Q: The target is the beta subunit of a bacterial C-deglycosylation enzyme.

Target sequence: MFDHYLVRKDSLENVEEEGIITGFRFAVRNSNYRGVFASLHNGYYLVVDGTLYPREVQKFEVNGKAPRTFDDMKNAGYEHWDFDDEAYVYVQKEGGLGPGKHTMLIKQAVFSAYGYFDGCEEYVSNPPVPGPETRHYLIMDKTFYPVTYELELQEEK

Starting minibinder sequence: QSELEELEEILERSEESIEIWKKYIRENGKENDPESKNALKFLERAHEYLQAKYRMLKEMEAQ

Folding the sequences together gives this model.
Amino acid sequence: MFDHYLVRKDSLENVEEEGIITGFRFAVRNSNYRGVFASLHNGYYLVVDGTLYPREVQKFEVNGKAPRTFDDMKNAGYEHWDFDDEAYVYVQKEGGLGPGKHTMLIKQAVFSAYGYFDGCEEYVSNPPVPGPETRHYLIMDKTFYPVTYELELQEEK
Amino acid sequence: QSELEELEEILERSEESIEIWKKYIRENGKENDPESKNALKFLERAHEYLQAKYRMLKEMEAQ
């Protein structure tokens, strides 16, 4: 059941680099049955515990490659993220998340060629509110509707 | 699974998402926090859009 599991609920964990917790990560699946070209995936509108984590502090790990910024993902050419493949979102946050439960609001941003304009990536972290006045942007951004999760931080054993 | 059945599942998930965020607001005293309120508005407007799409699809099917 694809649409219930954009985020894998048992995947939220802190990320340690050289002995320092530099942020957190979680696993995601693609919402599109045909998959998406990696260069069209522009990241996430992401609010965790009331804090917005903008596109520029996000990295994406998919297809066995190291995590990349979404700016680097634009250079991915014909690389494809398949429907069956799990990926990870990495979020820069000094000290990571505290233990226990977190509330995550998330929306994937995949921009089509229809209605694309330079600088539209700024709307990943400031998505237009859906409605009659924003219909044009909804044609451009044909990705997931926003969803909210309650996630338990997984602790390394 | 038909397009209509898929949209019904999406609508249920969207309703659940709104309730989870409302619960977060209540439990954490965020009723006056602008970012939390804007996020709720985004969820609710997205839900309204999905409902309109569902009604349109139901009407097309009835013809």
């Amino acid at each position: 059941m694809f649409d219930h599991y954009l985020v894998r609920k048992d995947s939220l964990e802190n990320v340690e680099e050289e002995g320092i917790i530099t942020g957190f990560r979680f696993a995601v699946r693609n919402s599109n049955y045909r998959g998406v070209f990696a260069s069209l995936h522009n990241g996430y509108y992401l609010v965790v515990d009331g804090t917005l984590y903008p596109r520029e502090v996000q990295k994406f790990e998919v297809n066995g490659k190291a995590p990349r910024t979404f700016d680097d993902m634009k250079n991915a050419g014909y690389e494809h993220w398949d429907f069956d493949d799990e990926a990870y979102v990495y979020v820069q946050k000094e000290g990571g998340l505290g233990p226990g439960k977190h509330t995550m609001l998330i929306k994937q941003a995949v921009f089509s060629a229809y209605g694309y304009f330079d600088g539209c990536e700024e709307y990943v972290s400031n998505p237009p509110v859906p409605g009659p006045e924003t219909r044009h942007y909804l044609i451009m951004d044909k990705t997931f509707y926003p969803v909210t999760y309650e996630l338990e931080l997984q602790e390394e054993k | 699974q038909s397009e209509l059945e898929e949209l019904e599942e999406i609508l249920e998930r969207s309703e659940e998402s709104i309730e989870i965020w409302k619960k977060y607001i209540r439990e954490n005293g965020k009723e006056n926090d602008p970012e939390s309120k804007n996020a709720l508005k985004f969820l609710e407007r997205a839900h309204e859009y999905l409902q309109a799409k569902y009604r349109m699809l139901k009407e097309m099917e009835a013809q």

A: Every structure and binding outcome here is a prediction from modelled complexes, with nothing measured.

Q: The first mutant combines E6V and E35K. Binder Glu6, on helix 1, has no lasting target contact, while Glu35, on helix 2, grazes target Gly50, Thr51 and Leu52. Does the pair reduce binding?

A: Yes, it reduces predicted binding sharply, and the starting design remains the current lead. No reliable pose emerges. Removing two acidic side chains may upset the charge balance, but their sparse contacts don't explain the loss.

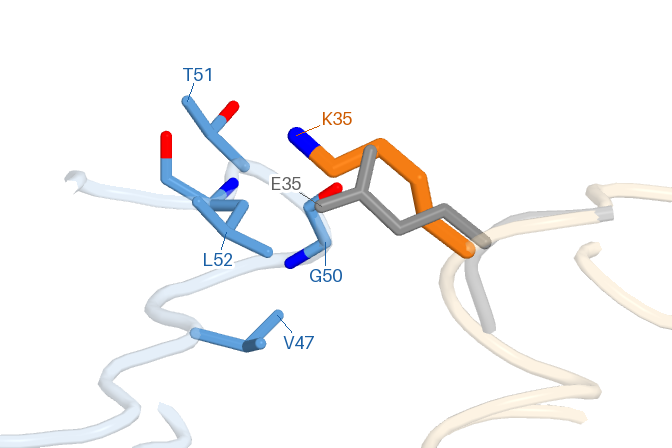
E35K is overlaid on the earlier pose near target Gly50, Thr51 and Leu52, with the old side chain gray, the new one orange and target residues blue. Dashes in these pictures mark polar contacts in a single prediction; some don't hold up in repeat predictions, and the text doesn't count them.

Q: Binder Ala46, on helix 2, rests against target Pro146. Would A46S compromise the binder's hold?

A: Unlikely; the hold is predicted to tighten, and this mutant becomes the current lead. Serine still rests against target Pro146. It adds a hydroxyl while staying small, though the unchanged contact leaves the gain unexplained.

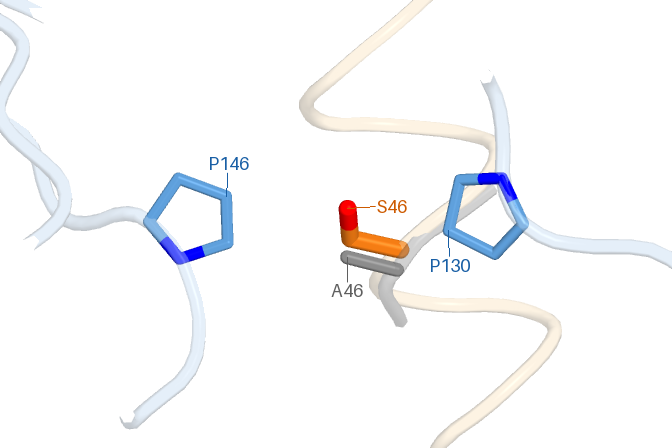
A46S is shown with target Pro130 and Pro146.

Q: On binder helix 1, Ser17 lies against target Val147 and Thr148 and hydrogen-bonds with the latter, while Lys23 forms a salt bridge with target Glu150. Is S17N with K23R likely to be harmful?

A: Yes, it is predicted to be very harmful, leaving no dependable pose. Arginine keeps the positive charge, so the likelier problem is asparagine crowding serine's close approach to the target strand. Neither mutation is tested alone, however.

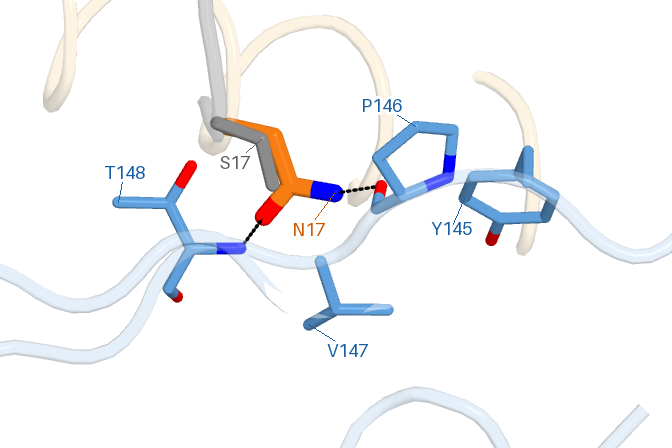
S17N is shown with target Tyr145, Pro146, Val147 and Thr148.

Q: Binder Ala39, on helix 2, only brushes target Tyr45 and Leu105. Does A39V reduce binding?

A: Yes, predicted binding falls steeply. Valine presses against target Leu105, but binder Glu35 loses a hydrogen bond to the backbone of target Leu52. A side chain that branches so near its own backbone may fit poorly here and nudge the helix aside.

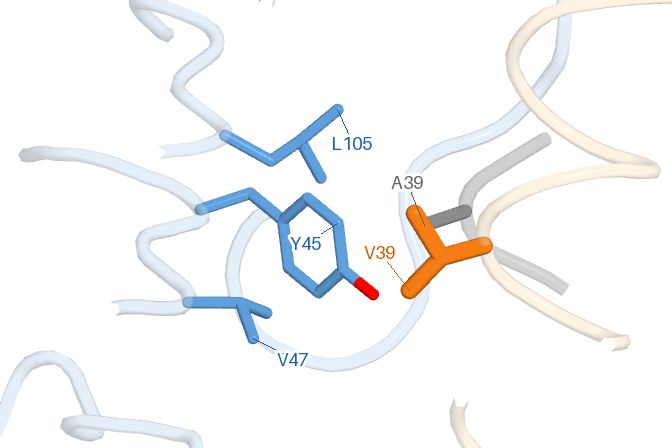
A39V is shown with target Tyr45, Val47 and Leu105.

Q: Binder Tyr24, on helix 1, lies against target Asp49, Gly50 and Thr103, hydrogen-bonding to the backbone of the first two. Binder Arg45, on helix 2, meets target Val129. Would Y24F with R45S compromise the hold?

A: Unlikely; the modelled hold tightens, and both mutations join A46S in the current lead. Phenylalanine keeps the same neighbours without the hydrogen bonds, suggesting that the ring matters more than the hydroxyl. The new serine just skims target Val129 and Pro130. Either mutation, or both, could supply the gain.

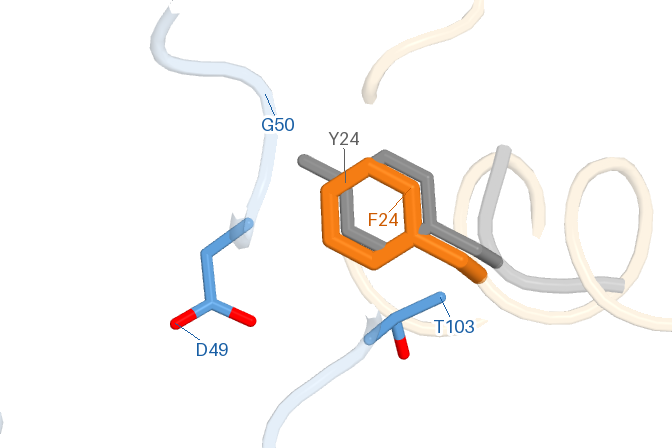
Y24F is shown with target Asp49, Gly50 and Thr103.

Q: In this lead, binder Ala39 lightly touches target Tyr45, Val47 and Leu105. Is A39D likely to be harmful?

A: No, it is predicted to be about neutral, so the current lead keeps alanine. Aspartate contacts target Tyr45 and Leu105 and hydrogen-bonds to the tyrosine, which may offset the cost of placing a charge there. Among other shifts, binder Glu27 gains a salt bridge with target Lys101, while binder Arg13 and Ser14 lose touch with target Tyr145.

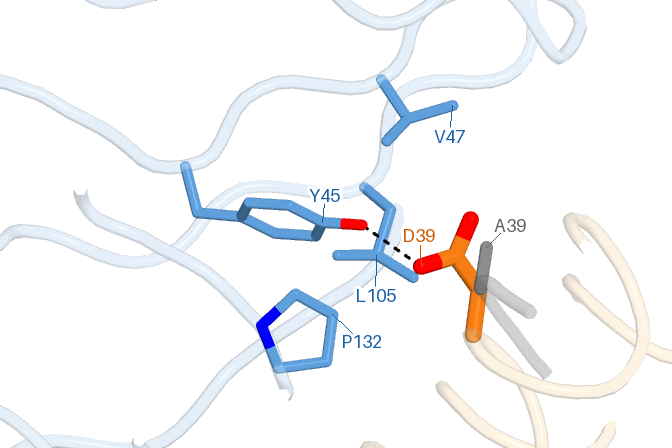
A39D is shown with target Tyr45, Val47, Leu105 and Pro132.

Q: Binder Ser46 sits against target Pro146. Does S46H reduce binding?

A: Yes, it reduces predicted binding. Histidine reaches target Tyr145 as well as Pro146, but binder Ser14 loses its contact with that tyrosine. Since both alanine and serine fare better, this spot probably suits a small side chain.

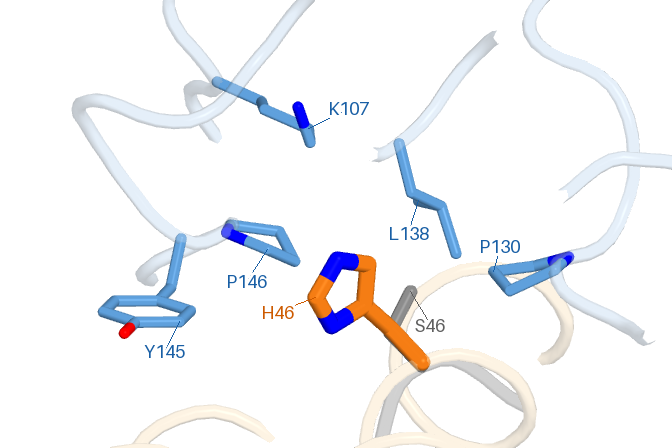
S46H is shown with target Lys107, Pro130, Tyr145 and Pro146.

Q: Binder Ser14, on helix 1, touches target Tyr145, and binder Tyr49, on helix 2, lies on target Pro130 and Gly131. Would S14R with Y49H compromise the hold?

A: Yes, the predicted hold is much weaker. Neither new residue keeps a stable contact, and binder Ile10 and Arg13 also come away from target Tyr145. Arginine may be too long to fit beside that ring, although the histidine could share the blame.

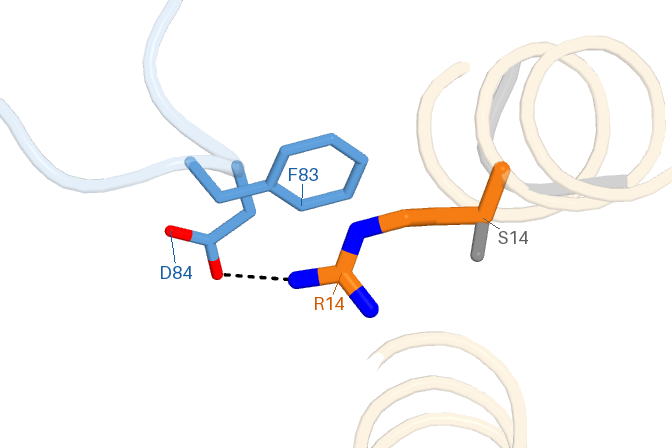
S14R is shown near target Phe83 and Asp84, with the old binder overlaid on the new pose.

Q: Binder Trp21, on helix 1, covers target Val47, Gly50, Thr103 and Leu105, while binder Ala39 grazes the same patch. Is W21V with A39E likely to be harmful?

A: Yes, severely so in the prediction, which cannot place the binder with confidence. Valine probably leaves much of this largely nonpolar surface uncovered, and glutamate brings a charge to its edge. The two effects can't be separated.

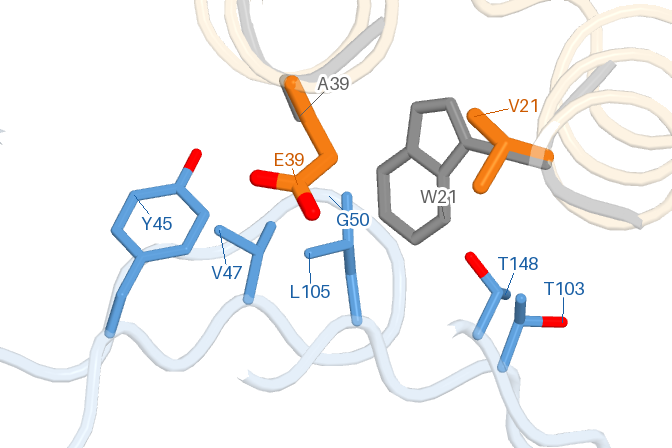
W21V and A39E are overlaid on the earlier pose near target Tyr45, Val47, Thr103 and Leu105.

Q: Binder Phe42, on helix 2, nestles among target Tyr45, Lys107, Pro127, Pro130 and Pro146. Binder Tyr49 meets target Pro130 and Gly131. Does F42I with Y49N reduce binding?

A: No, predicted binding holds, and the current lead stays unchanged. Isoleucine retains target Tyr45 and Pro127, while asparagine finds no regular partner. Apparently neither aromatic ring is indispensable, at least in this combination, perhaps because isoleucine preserves enough nonpolar contact.

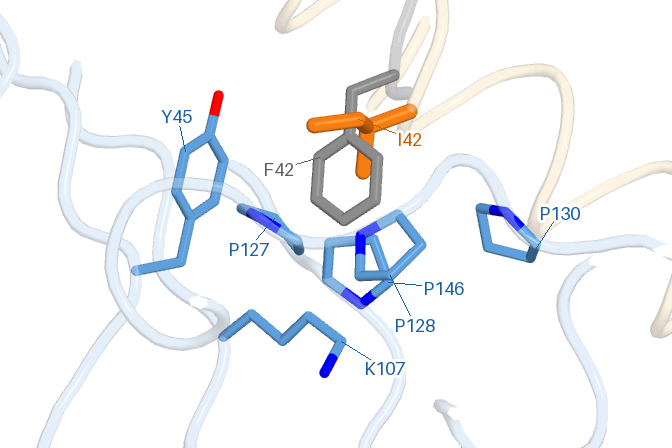
F42I is shown with target Tyr45, Lys107, Pro127, Pro130 and Pro146.

Q: Binder Leu43, on helix 2, fits against target Leu105 and Pro146. Would L43Y compromise the hold?

A: Yes, it is expected to compromise it badly, and no convincing pose remains. Leucine is a good chemical match for those nonpolar neighbours. Tyrosine's larger, rigid ring and polar tip probably cannot fit the same space.

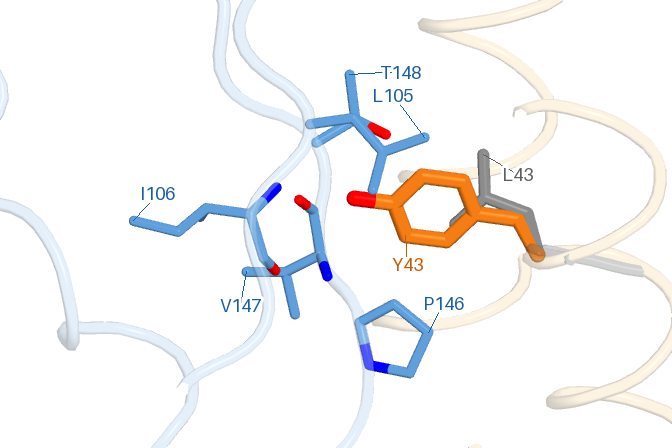
L43Y is overlaid on the earlier pose near target Leu105, Pro146 and Thr148.

Q: Binder Arg13, on helix 1, contacts target His4, Tyr145 and Val147 and hydrogen-bonds to the backbone of target Thr148. Binder Lys53, on helix 2, has no consistent partner. Is R13Q with K53Q likely to be harmful?

A: No, the computed effect is about neutral, and neither mutation is carried forward. Binder Gln13 lies against target Tyr145 and Val147 and hydrogen-bonds to the tyrosine, perhaps making up for the lost backbone bond. Binder Gln53 merely brushes target Met140 and Lys142.

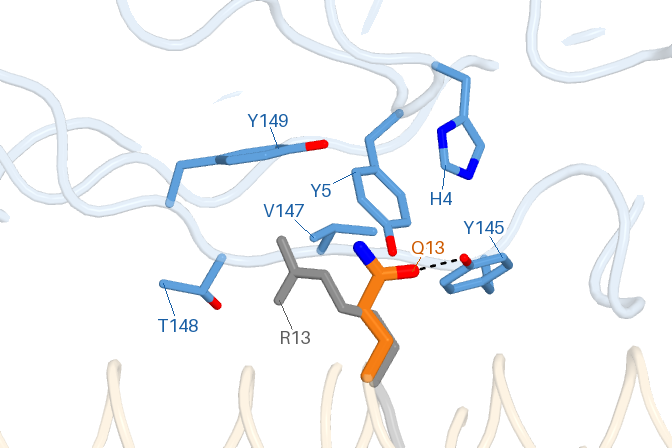
R13Q is shown with target His4, Tyr145, Val147 and Thr148.

Q: Binder Ile10, on helix 1, leans on target Lys142 and Tyr145. Does I10L reduce binding?

A: No, modelled binding stays about level, and the current lead keeps isoleucine. Leucine contacts only target Lys142, and binder Arg13 and Ser14 also lose target Tyr145. That suggests some contact around this tyrosine can be given up at little cost.

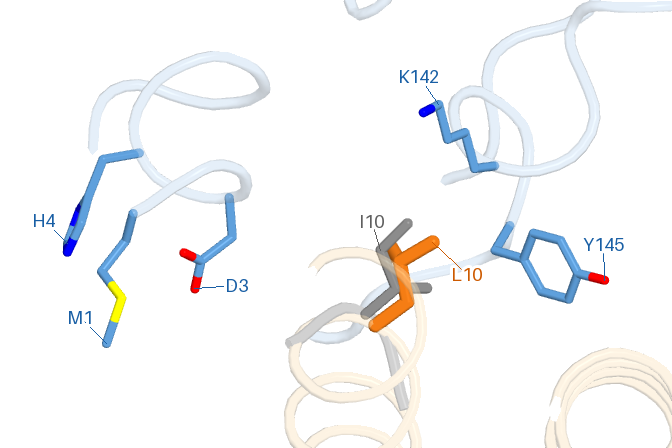
I10L is shown with target His4, Lys142 and Tyr145.

Q: Binder Leu43 touches target Leu105 and Pro146, whereas binder Lys53 makes no lasting contact. Would L43F with K53N compromise the hold?

A: Yes, the predicted hold weakens greatly, with no trustworthy pose. The asparagine cannot be ruled out, but the resemblance to L43Y suggests that an aromatic ring is too bulky here even without a hydroxyl.

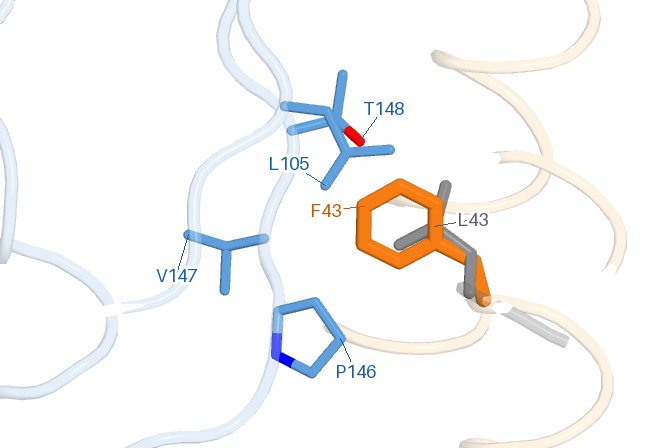
L43F is overlaid on the earlier pose near target Leu105, Pro146, Val147 and Thr148.

Q: Binder Arg13 reaches target His4, Tyr145, Val147 and Thr148, and binder Tyr49 rests on target Pro130 and Gly131. Is R13Q with Y49R likely to be harmful?

A: Yes, it is predicted to do a great deal of harm. Glutamine contacts target His4 and Val147 and hydrogen-bonds to target Tyr145 and the His4 backbone, while the new arginine has no settled contact. R13Q is tolerated alongside K53Q, so suspicion falls on Y49R. Its charge or length may matter, since asparagine gives up the same contacts in a mutant that holds level.

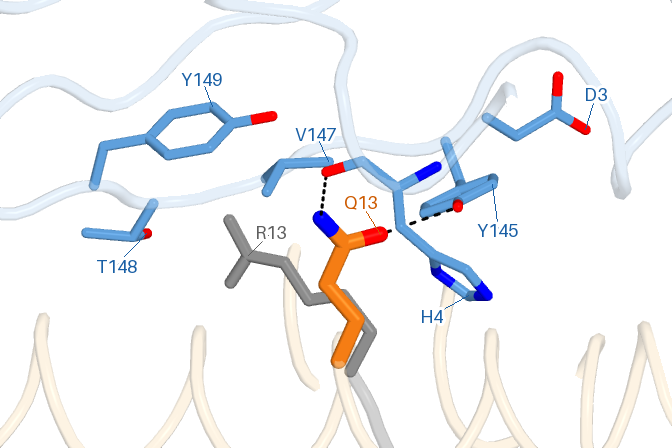
R13Q is shown with target Asp3, His4, Tyr145 and Val147.

Q: Binder Ile10 touches target Lys142 and Tyr145, and binder Phe24 covers target Asp49, Gly50 and Thr103. Does I10W with F24R reduce binding?

A: Yes, predicted binding drops a long way. Tryptophan lies against target Tyr145 and Val147, and arginine gains a hydrogen bond to target Thr103 and a salt bridge with target Glu150. However, binder Ser17 loses its contact with target Val147 and its backbone hydrogen bond to target Thr148. The new side chains may make their contacts at the price of shifting helix 1 off that strand.

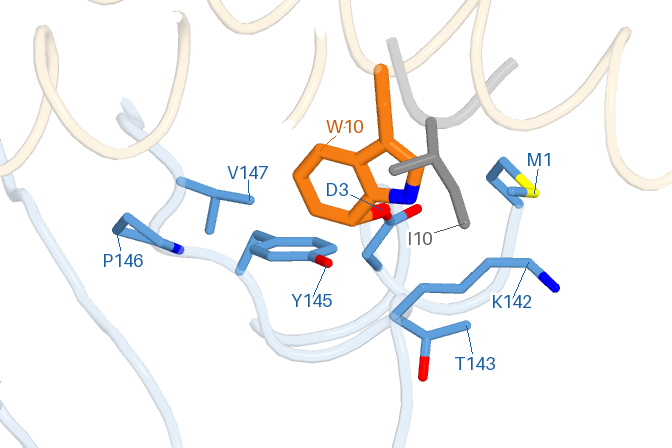
I10W is shown with target Lys142, Tyr145 and Val147.

Q: Binder Phe42 sits among target Tyr45, Lys107, Pro127, Pro130 and Pro146. Would F42M compromise the hold?

A: Yes, the modelled hold loosens. Methionine keeps target Tyr45, Pro127 and Pro146 but misses the others. Lost contact alone doesn't explain this, because isoleucine keeps less and is tolerated alongside Y49N. The site may prefer a stiffer side chain than flexible methionine.

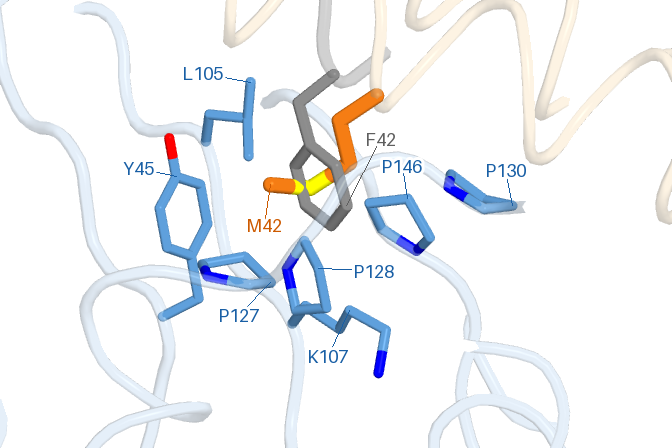
F42M is shown with target Tyr45, Lys107, Pro127, Pro130 and Pro146.

Q: Binder Ser45 skims target Val129 and Pro130, and binder Lys53 has no regular partner. Is S45D with K53A likely to be harmful?

A: Yes, the prediction is much worse, and the binder's placement becomes uncertain. Aspartate may be unwelcome beside a nonpolar stretch of loop, and both mutations make helix 2 more negative. Such light contacts offer no firm explanation.

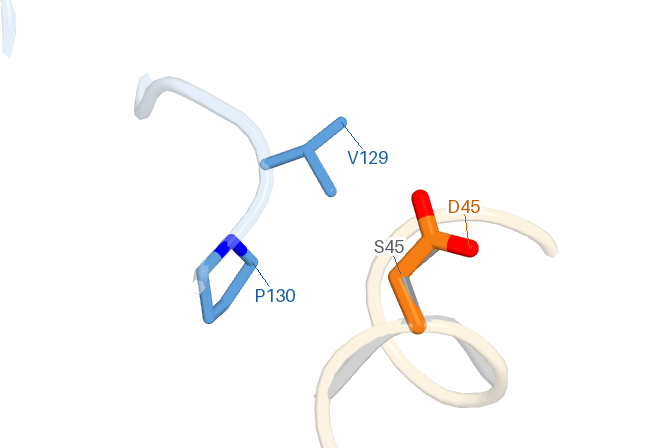
S45D is overlaid on the earlier pose near target Val129 and Pro130.

Q: Binder Phe24 lies over target Asp49, Gly50 and Thr103, and binder Ala39 grazes target Tyr45, Val47 and Leu105. Does F24E with A39Y reduce binding?

A: Yes, it greatly reduces predicted binding, and no credible pose appears. Glutamate replaces a ring with a negative charge near target Asp49, while tyrosine may overfill the space around alanine. Either could be responsible.

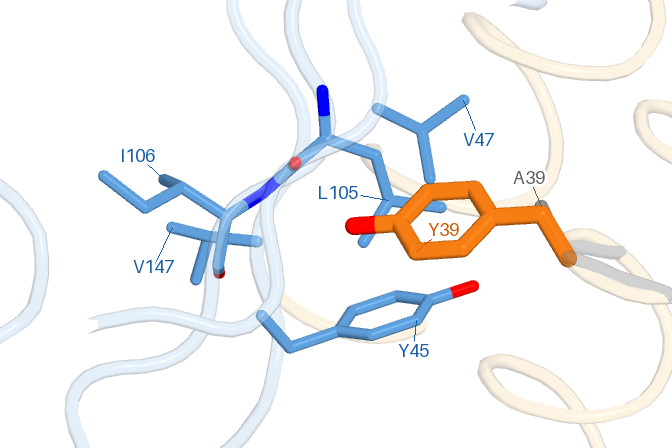
A39Y is overlaid on the earlier pose near target Tyr45, Val47 and Leu105.

Q: Which design comes out best overall?

A: The one carrying Y24F, R45S and A46S. It is predicted to bind far better than the starting design, and its interface is modelled with confidence.

Final sequence: QSELEELEEILERSEESIEIWKKFIRENGKENDPESKNALKFLESSHEYLQAKYRMLKEMEAQ

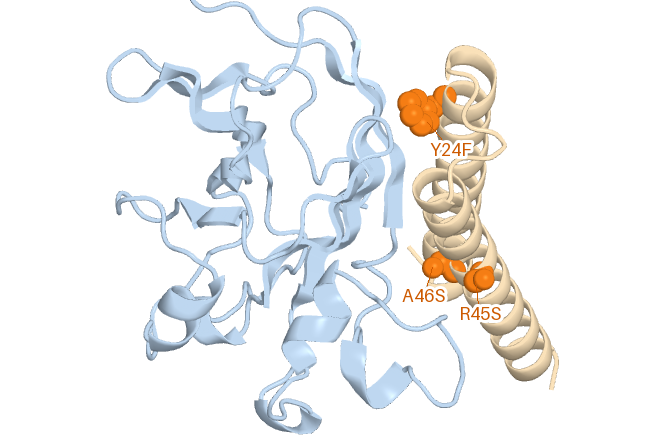
The final complex is shown with the target pale blue, the binder pale orange and the side chains changed by Y24F, R45S and A46S as orange spheres.

Q: What does this target want from a binder?

A: The predictions favor a closely fitted, mostly nonpolar interface with small residues where the helices approach the target. On binder helix 1, that means broad rings at Trp21 and Phe24 over the patch formed by target Val47, Gly50, Thr103 and Leu105. Binder Ser17 hydrogen-bonds with target Thr148, and salt bridges flank it, from binder Glu6 to target Lys142 and from binder Lys23 to target Glu150. None of these binder positions is mutated alone, so their individual importance is inferred.

On binder helix 2, the predictions favor leucine at 43, a fairly rigid hydrophobic residue at 42 and serine at 46, all around target Pro146 in the final design. Serine at 45 does well in company with Phe24, and position 39 accepts alanine or aspartate. There is also some latitude at binder positions 10 and 13, for leucine and glutamine respectively.

The predictions argue against aromatic rings at binder position 43, valine at 39, histidine at 46 and methionine at 42. Paired mutations add less certain warnings against shrinking binder Trp21, enlarging Ser14 or Ser17, or placing a charge at 24, aspartate at 45 or arginine at 49. Above all, they favor preserving the existing fit over adding bulk to reach new contacts.